# Tuning a nanobody against an SMI1/KNR4 family protein

The starting design is a 115-residue nanobody that rests all three of its binding loops (CDRs) on a patch of helices and loops in an SMI1/KNR4 family protein.

Target: MAQPKIFALHKLTFNDSYPGLDATIIESMLPSKFKGREHFINFYSRYNGGYFDGGAFIYRDLFYKITTRDPNLFEIESFHYIETPGILQHPRHLSITEVINNKKISYPRNPELFQNNIPFAGNCGDNDFWLDTVTGSVKYTAMEDDIGPNNAILVAPSFLDFYTQIQGSRRN

Starting binder: QLQLVESGGGLVQAGGSMRLSCAASRNIFLTPVGWHRQAPGKQRELVAKIGIILTEYADSVKGRFTISRDNTKNTVYLQMNSLKVEDTAVYYCAAVALDDGKTYWGQGTQVTVSS

Predicted complex (target, then binder):
């Protein structure tokens, strides 16, 4: 299975995607409207999850002002797959449903997060990237922080901005 | 094939409550399920949807209606509170089967809200 052309251009090695899903299936799982909805659907219609071999990163300061105390580099391990009947459990990456269930157990005091946000990617620290279906932005939650709307870190203004700016090699 | 059967409709006074049920003929654990309604002379509209990722409500019912799922019974519910005359409609259950992407519909249940 080929990877996105932009990932190859950015020196990424993206493997282990399940086959893309019918767009109707993806649409049925999403709110009817939100900013960038079509880009999420288009991505998962071609690549149902996947794993970055050799490392993947995104820099926050592409989009937002940060201080010297703010984290600027976020490691990305994988995109979570959408679970459907007949998909076997993957040895290296998680389903979106699995992540939601695990995080509801881990963070029972933040139910609002799970109402409007899709955890579509993560890293080895059990941290996740969330698509905010109200604003269209991508946010990040660290395992050790309180998870909720006020504690999530803005990463990118949209799903499209997020995945097109992932890099396989560090700056400089 | 997936079969859906709605129940729980009927006549209710404005301000009252009613609970609709949608029983599925097979396991719906991963299946997105929605409630739609069609008032006389109007187009069918989404009321609420419960999926494996997110739950969505039409603006006209937010805060009054709650969709929920009981996977042990293969049943999806629509709890309707603070009912208004404009909620009068035939309510349909719909599910998108994940193996074929097709939408399956129930036969509908009438909800009538009197003033």
């Amino acid at each position: 299975m080929a990877q996105p052309k932009i990932f190859a251009l950015h020196k990424l090695t993206f493997n282990d995607s399940y086959p893309g899903l019918d767009a109707t299936i993806i649409e049925s799982m999403l709110p009817s409207k939100f900013k960038g909805r079509e880009h999420f659907i288009n991505f998962y219609s071609r690549y149902n999850g996947g794993y970055f071999d050799g490392g993947a990163f995104i820099y926050r300061d592409l989009f937002y002002k940060i201080t010297t105390r703010d984290p600027n580099l976020f490691e990305i391990e994988s995109f979570h797959y959408i679970e459907t009947p007949g998909i076997l459990q993957h040895p290296r990456h998680l389903s979106i449903t699995e992540v939601i269930n695990n995080k509801k157990i881990s963070y029972p005091r933040n139910p609002e997060l799970f109402q409007n946000n899709i955890p579509f990617a993560g890293n080895c620290g059990d941290n996740d990237f969330w698509l905010d279906t109200v604003t269209g932005s991508v946010k990040y939650t660290a395992m050790e922080d309180d998870i909720g709307p006020n504690n999530a870190i803005l990463v990118a203004p949209s799903f499209l901005d997020f995945y097109t700016q992932i890099q396989g090699s560090r700056r400089n | 094939q997936l079969q859906l059967v709605e129940s729980g409709g009927g006549l209710v006074q404005a301000g009252g409550s009613m609970r609709l049920s949608c029983a599925a003929s097979r396991n719906i654990f991963l299946t997105p399920v929605g409630w739609h309604r069609q008032a006389p002379g109007k187009q069918r509209e989404l009321v609420a949807k419960i999926g494996i990722i997110l739950t969505e409500y039409a603006d006209s019912v937010k805060g009054r209606f709650t969709i929920s799922r009981d996977n042990t019974k293969n049943t999806v519910y629509l709890q309707m509170n603070s009912l208004k005359v404009e909620d009068t409609a035939v309510y349909y259950c719909a599910a998108v089967a994940l193996d074929d992407g097709k939408t399956y519909w129930g036969q509908g249940t009438q909800v009538t809200v009197s003033s």

With residues numbered sequentially along each chain, CDR1 meets the target's Glu83–Pro85 loop, CDR2 lies along its Ser28–Ser32 stretch, and CDR3 reaches both. Every structure here is modelled, and every binding effect is predicted from those models rather than measured. Each variant is built on the incumbent, the best design so far, and compared with it.

## 1. P32G + E56D

In CDR1, Pro32 touches target Ser28. In CDR2, Glu56 lies against target Pro31 and hydrogen-bonds to Ser32's backbone and side chain. True or false: these edits cost predicted binding?

Result: True, predicted binding is lost. No reliable pose emerges, and either edit could be responsible.

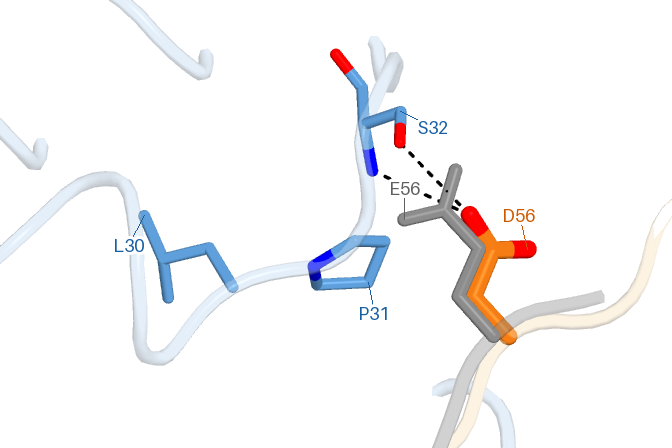
E56D is shown near target Leu30, Pro31 and Ser32, with the old side chain gray, the new one orange and the target blue. The close-ups each come from a single predicted structure, whose polar contacts are dashed; the text counts only contacts that most of the models share.

## 2. T55Y + E56Y

Next to binder Glu56, Thr55 only grazes target Gln115. Do tyrosines at both positions strengthen predicted binding?

Result: No, modelled binding weakens sharply. The pose is uncertain, perhaps because neighbouring rings crowd the site or the glutamate's hydrogen bonds are gone.

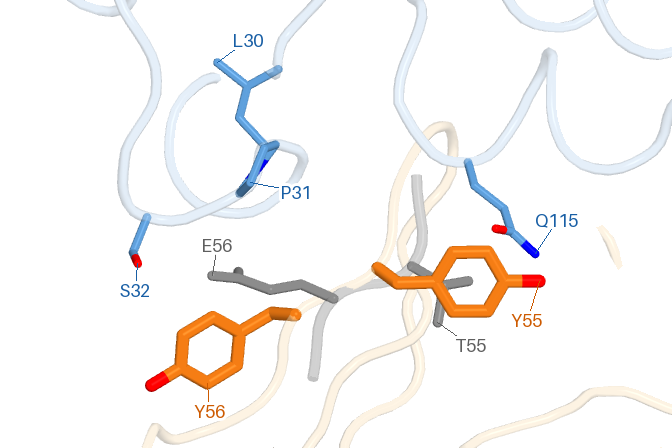
T55Y and E56Y appear with target Pro31, Ser32 and Gln115.

## 3. E56M

This edit alone removes the binder carboxylate that bonds to target Ser32. How would you describe its impact on binding?

Result: Negative, the prediction says. The binder's placement is unclear, but methionine has similar reach, which suggests that glutamate's polar tip matters.

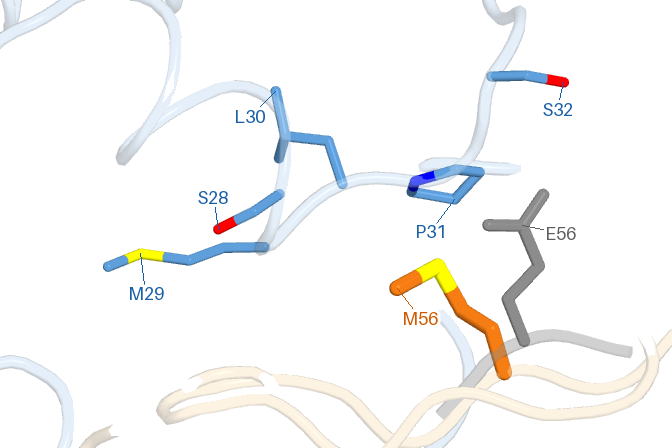
E56M is drawn beside target Ser28 through Ser32.

## 4. I52L + V96E

Ile52 in CDR2 rests on target Met29, and Val96 in CDR3 on target Ser28. How does this pair change binding?

Result: It erodes predicted binding. Burying a charge against the target helix may be costly, but there is no dependable pose, and the leucine could also contribute.

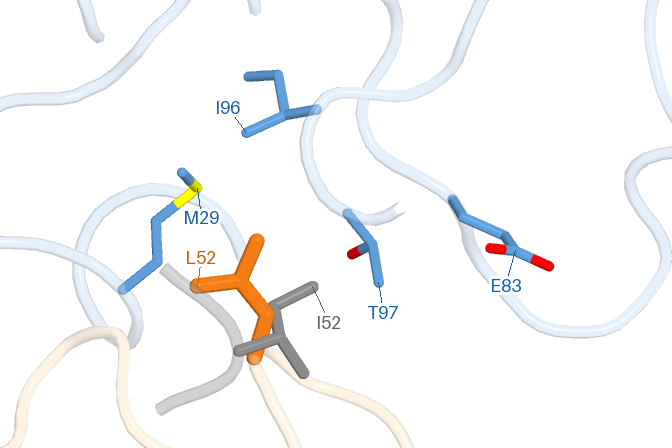
I52L is shown with target Met29, Glu83, Ile96 and Thr97.

## 5. G101A

Gly101 in CDR3 just brushes the target helix at Thr24 and Ile25. Would alanine help or hurt the interaction?

Result: Help, by a large predicted margin, and this variant becomes the incumbent. Ala101 settles against target Asp22 and Ile25. Its methyl group probably fills a small gap, and replacing glycine may also steady the loop.

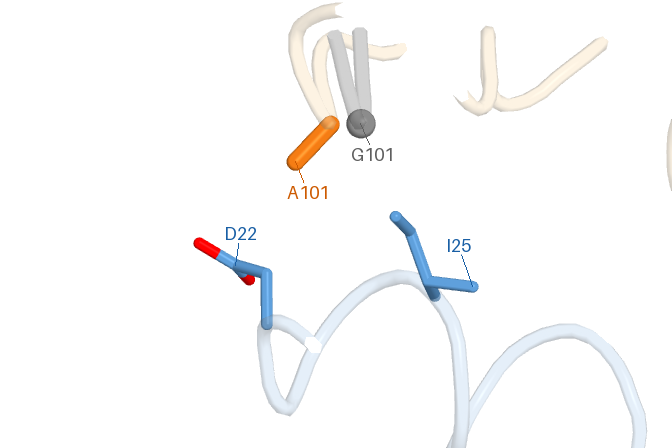
G101A appears beside target Asp22 and Ile25.

## 6. K49H

In the incumbent, Lys49 of CDR2 hydrogen-bonds to the target backbone at Glu27, Ser28 and Leu30. True or false: histidine gives up some predicted binding?

Result: True, predicted binding falls steeply. No convincing pose forms. Histidine probably lacks the reach and charge that suit lysine to the carbonyls at this helix end.

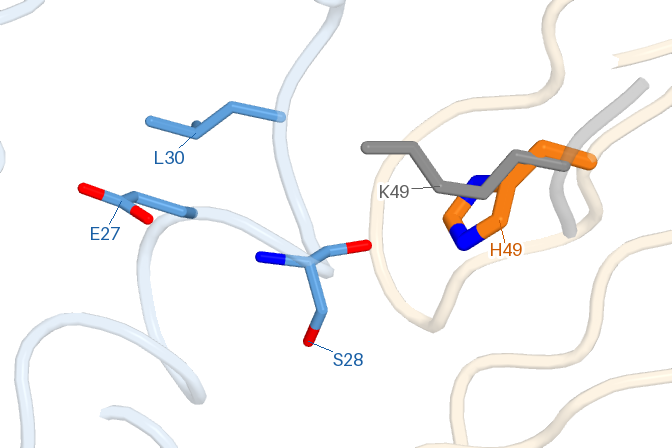
K49H is shown with target Glu27, Ser28 and Leu30.

## 7. P32Y

Binder Pro32 now sits against target Ser28 and Met29. Does tyrosine bring stronger predicted binding than the incumbent's?

Result: No, modelled binding is much weaker. The pose is unresolved, though a large ring plausibly has no room so close to the helix.

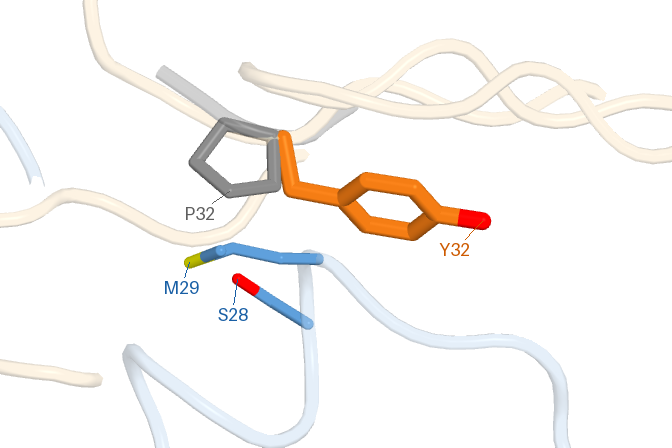
P32Y is drawn near target Ser28 and Met29.

## 8. L54I

Leu54 in CDR2 nestles among target Pro31, Asn116 and Ile118. What impact would you expect from its isomer?

Result: Negligible in the prediction, so the incumbent keeps leucine. Ile54 touches target Leu30 and Pro31, apparently trading one hydrophobic fit for a comparable one.

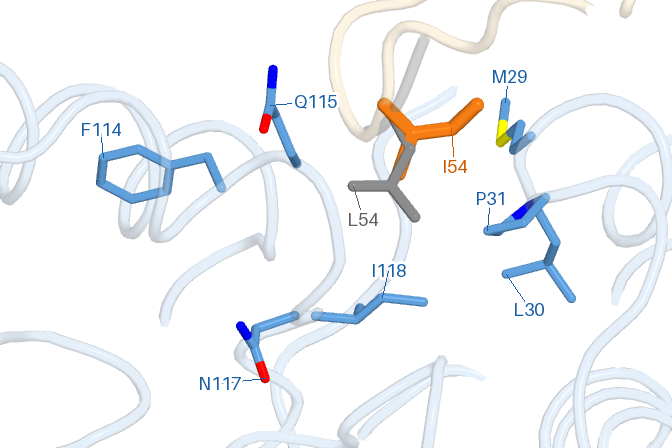
L54I appears among target Leu30, Pro31, Gln115 and Ile118.

## 9. A101R

Binder Ala101 contacts target Ile25 and the acidic Asp22. Briefly, how does arginine change binding?

Result: It erodes predicted binding badly. Arg101 keeps both contacts and forms a salt bridge with Asp22, but binder Leu98 loses target Ile25 and Thr84. The long side chain may disturb CDR3 packing by more than the charge pair repays.

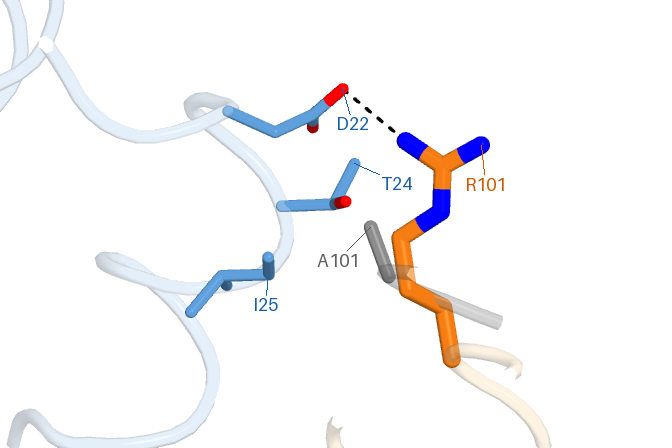
A101R is shown with target Asp22, Thr24 and Ile25.

## 10. A101H

A ring now replaces the same binder methyl beside target Asp22 and Ile25. Would it help or hurt?

Result: Hurt, with a large predicted loss. His101 hydrogen-bonds to target Asp22 and binder Ile53 gains target Ile82, while binder Leu54 and Leu98 lose target Asn116 and Thr84, respectively. As with arginine, bulk seems to shift the fit despite an added polar bond.

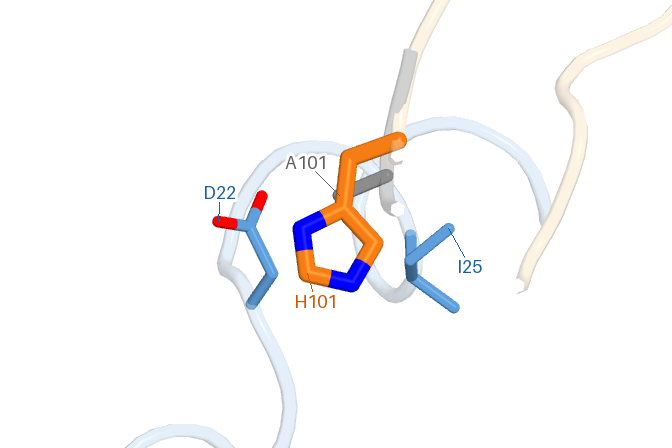
A101H is drawn beside target Asp22 and Ile25.

## 11. E56D

Binder Glu56 still bonds to both the backbone and side chain of target Ser32. True or false: shortening it, with no other edit, costs predicted binding?

Result: True, predicted binding drops. Asp56 keeps target Pro31 and the backbone bond, but loses the packing and side-chain bond with Ser32. The charge is unchanged, so reach is the likely issue.

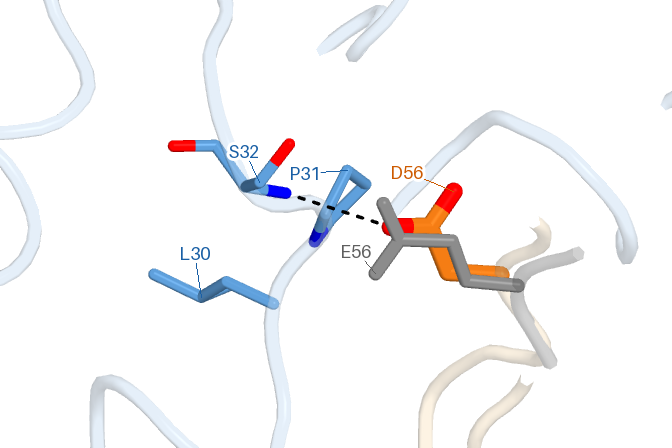
E56D appears with target Leu30, Pro31 and Ser32.

## 12. V96Y + L98W

In CDR3, Val96 touches target Thr24, Ile25 and Ser28, while Leu98 spans target Ile25, Thr84 and Pro85. Do aromatic replacements strengthen predicted binding?

Result: No, computed binding weakens greatly. With no trustworthy pose, overcrowding is only an inference, and neither ring can be singled out.

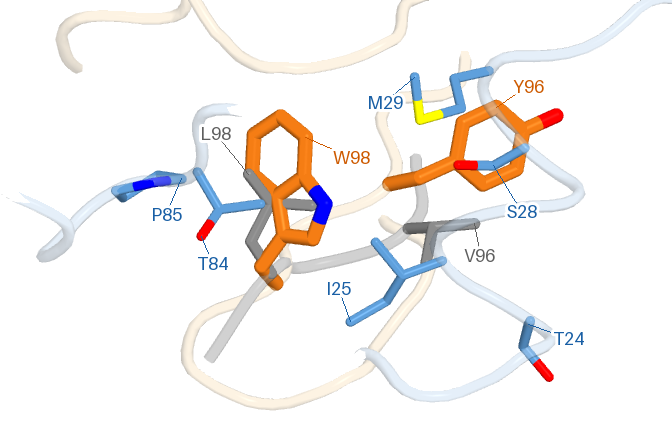
V96Y and L98W are shown with target Ile25, Ser28, Thr84 and Pro85.

## 13. L30D

Leu30 in CDR1 lies along target Glu83, Thr84 and Pro85. How would you rate aspartate's impact on binding?

Result: Negative, as modelled. Asp30 makes no lasting contact, and binder Pro32 loses target Met29, although binder Leu54 gains target Gln115. Aspartate offers less nonpolar surface and may be repelled by Glu83.

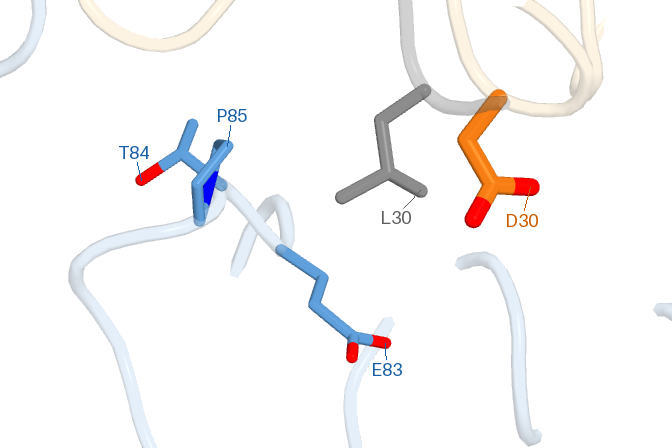
L30D is drawn near target Glu83, Thr84 and Pro85.

## 14. F29R + A97S

Phe29 in CDR1 has no stable contact with the target, and Ala97 in CDR3 only skims target Ile25. In short, what does this pair do to binding?

Result: It boosts predicted binding, and both edits join the incumbent. Arg29 forms a salt bridge with target Glu83, Ser97 still skims Ile25, and binder Leu98 loses target Thr84. The charge pair is a plausible cause, but neither edit is tested alone.

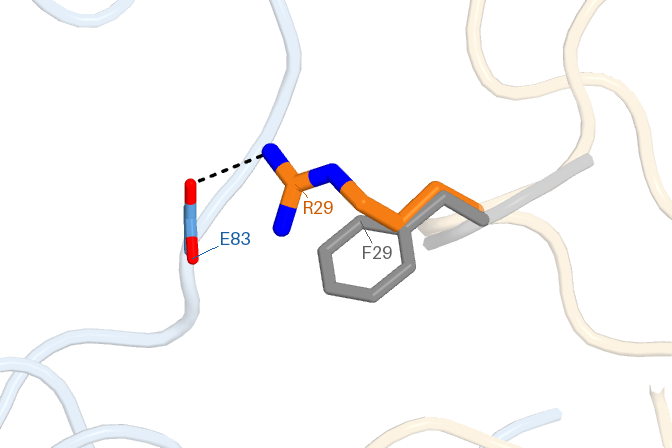
F29R is shown with target Glu83.

## 15. S97V

The binder's new Ser97 hardly reaches target Ile25. Would a hydrophobic valine help or hurt?

Result: Hurt, according to the prediction. Val97 finds no consistent partner, and binder Val96 loses target Ile25 while binder Leu98 picks up target Met29. The branched side chain may act indirectly by reshaping CDR3.

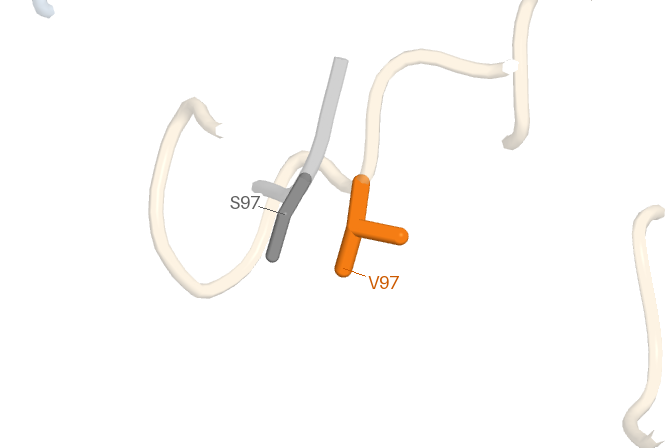
S97V appears with no target residue close enough to draw.

## 16. L30N

Binder Leu30 still covers target Glu83 through Pro85. True or false: a neutral, polar asparagine sacrifices predicted binding?

Result: True, and the predicted loss is large. Asn30 merely grazes target Glu83 and Thr97, though binder Ile52 gains Thr97. Since both asparagine and aspartate fall short, lost hydrophobic packing is a likelier explanation than charge repulsion alone.

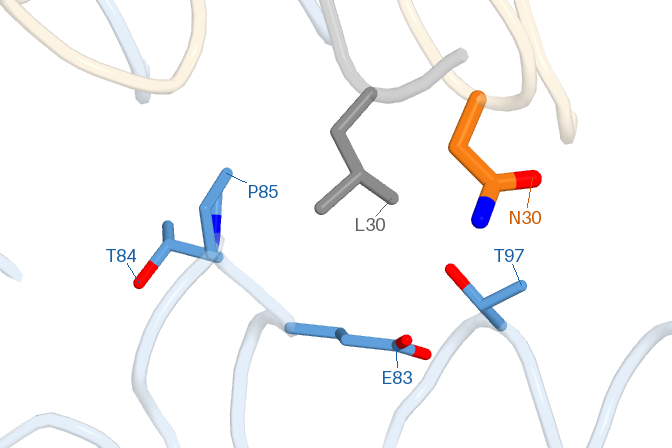
L30N is shown with target Glu83, Thr84, Pro85 and Thr97.

## 17. K49F + S97M

Binder Lys49 now bonds to the target backbone at Ser28 and Leu30, while binder Ser97 lightly touches target Ile25. Do these nonpolar replacements improve predicted binding?

Result: No, modelled binding is far weaker, and the pose is uncertain. Phenylalanine cannot supply lysine's hydrogen bonds, which fits the K49H outcome, but methionine may share the blame.

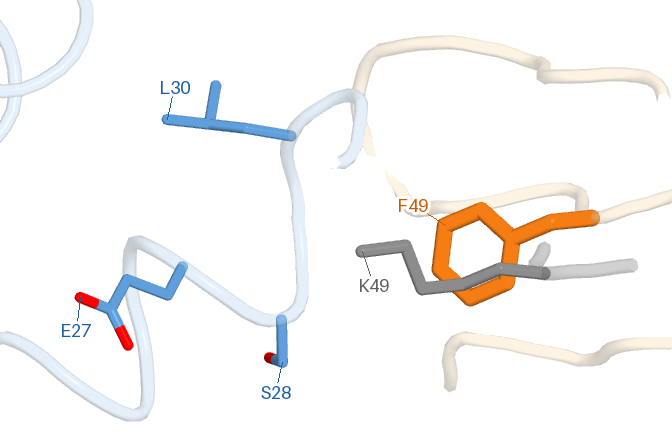
K49F is drawn beside target Glu27, Ser28 and Leu30.

## 18. I52P

Ile52 in CDR2 leans on target Met29. How would you describe proline's impact on binding?

Result: Positive in the prediction, making this the incumbent. Pro52 keeps Met29, and binder Glu56 gains packing against target Ser32. So small a change in contacts explains little, though proline may hold CDR2 in a favorable shape.

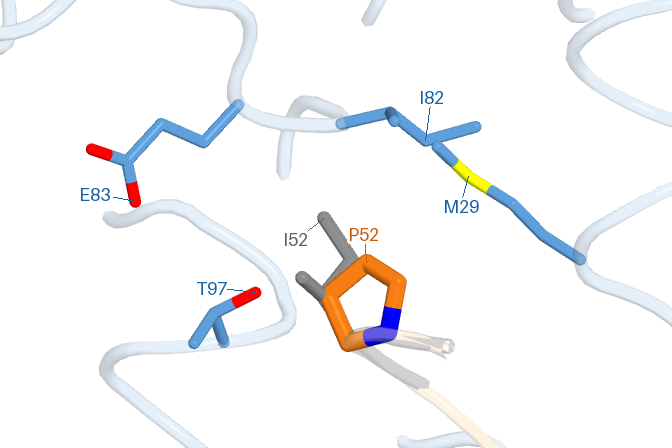
I52P appears with target Met29, Ile82, Glu83 and Thr97.

## What this target wants

The best design of the series carries F29R + I52P + A97S + G101A. Its interface is confidently modelled, and its predicted binding is far better than the start's.

Final binder: QLQLVESGGGLVQAGGSMRLSCAASRNIRLTPVGWHRQAPGKQRELVAKIGPILTEYADSVKGRFTISRDNTKNTVYLQMNSLKVEDTAVYYCAAVSLDDAKTYWGQGTQVTVSS

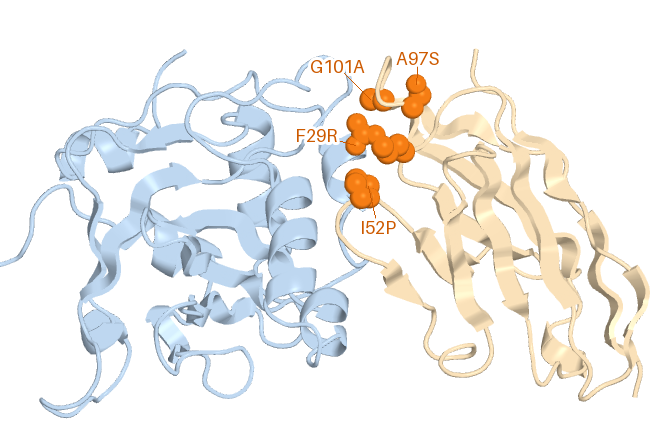
The final complex shows the target in pale blue and the binder in pale orange, with side chains that differ from the start as orange spheres.

The predictions favor long polar side chains at two CDR2 positions: Lys49 for the target backbone at Ser28 and Leu30, and Glu56 for target Ser32. Between them, they favor nonpolar packing, with binder Pro52 on target Met29 and either leucine or isoleucine at position 54 against target Pro31. Binder Ile53, never edited, sits among target Met29, Ile96, Ile100 and Ile118.

In CDR1, the preference is for hydrophobic Leu30 on the target's Glu83–Pro85 loop and compact Pro32 against the helix. Binder Arg29 complements target Glu83, although its gain is seen only together with binder Ser97. In CDR3, modest nonpolar side chains fare best: Val96 on target Ser28, Leu98 on target Ile25 and Pro85, and especially Ala101 beside target Asp22 and Ile25.

The predictions argue against replacing binder Lys49, shortening Glu56 or removing its carboxylate, and putting small polar residues at binder position 30 or valine at 97. They also disfavor bulk at 32 and 101, and paired aromatics at 96 and 98. An extra salt bridge or hydrogen bond is not enough to improve predicted binding here unless the side chain also fits its surroundings.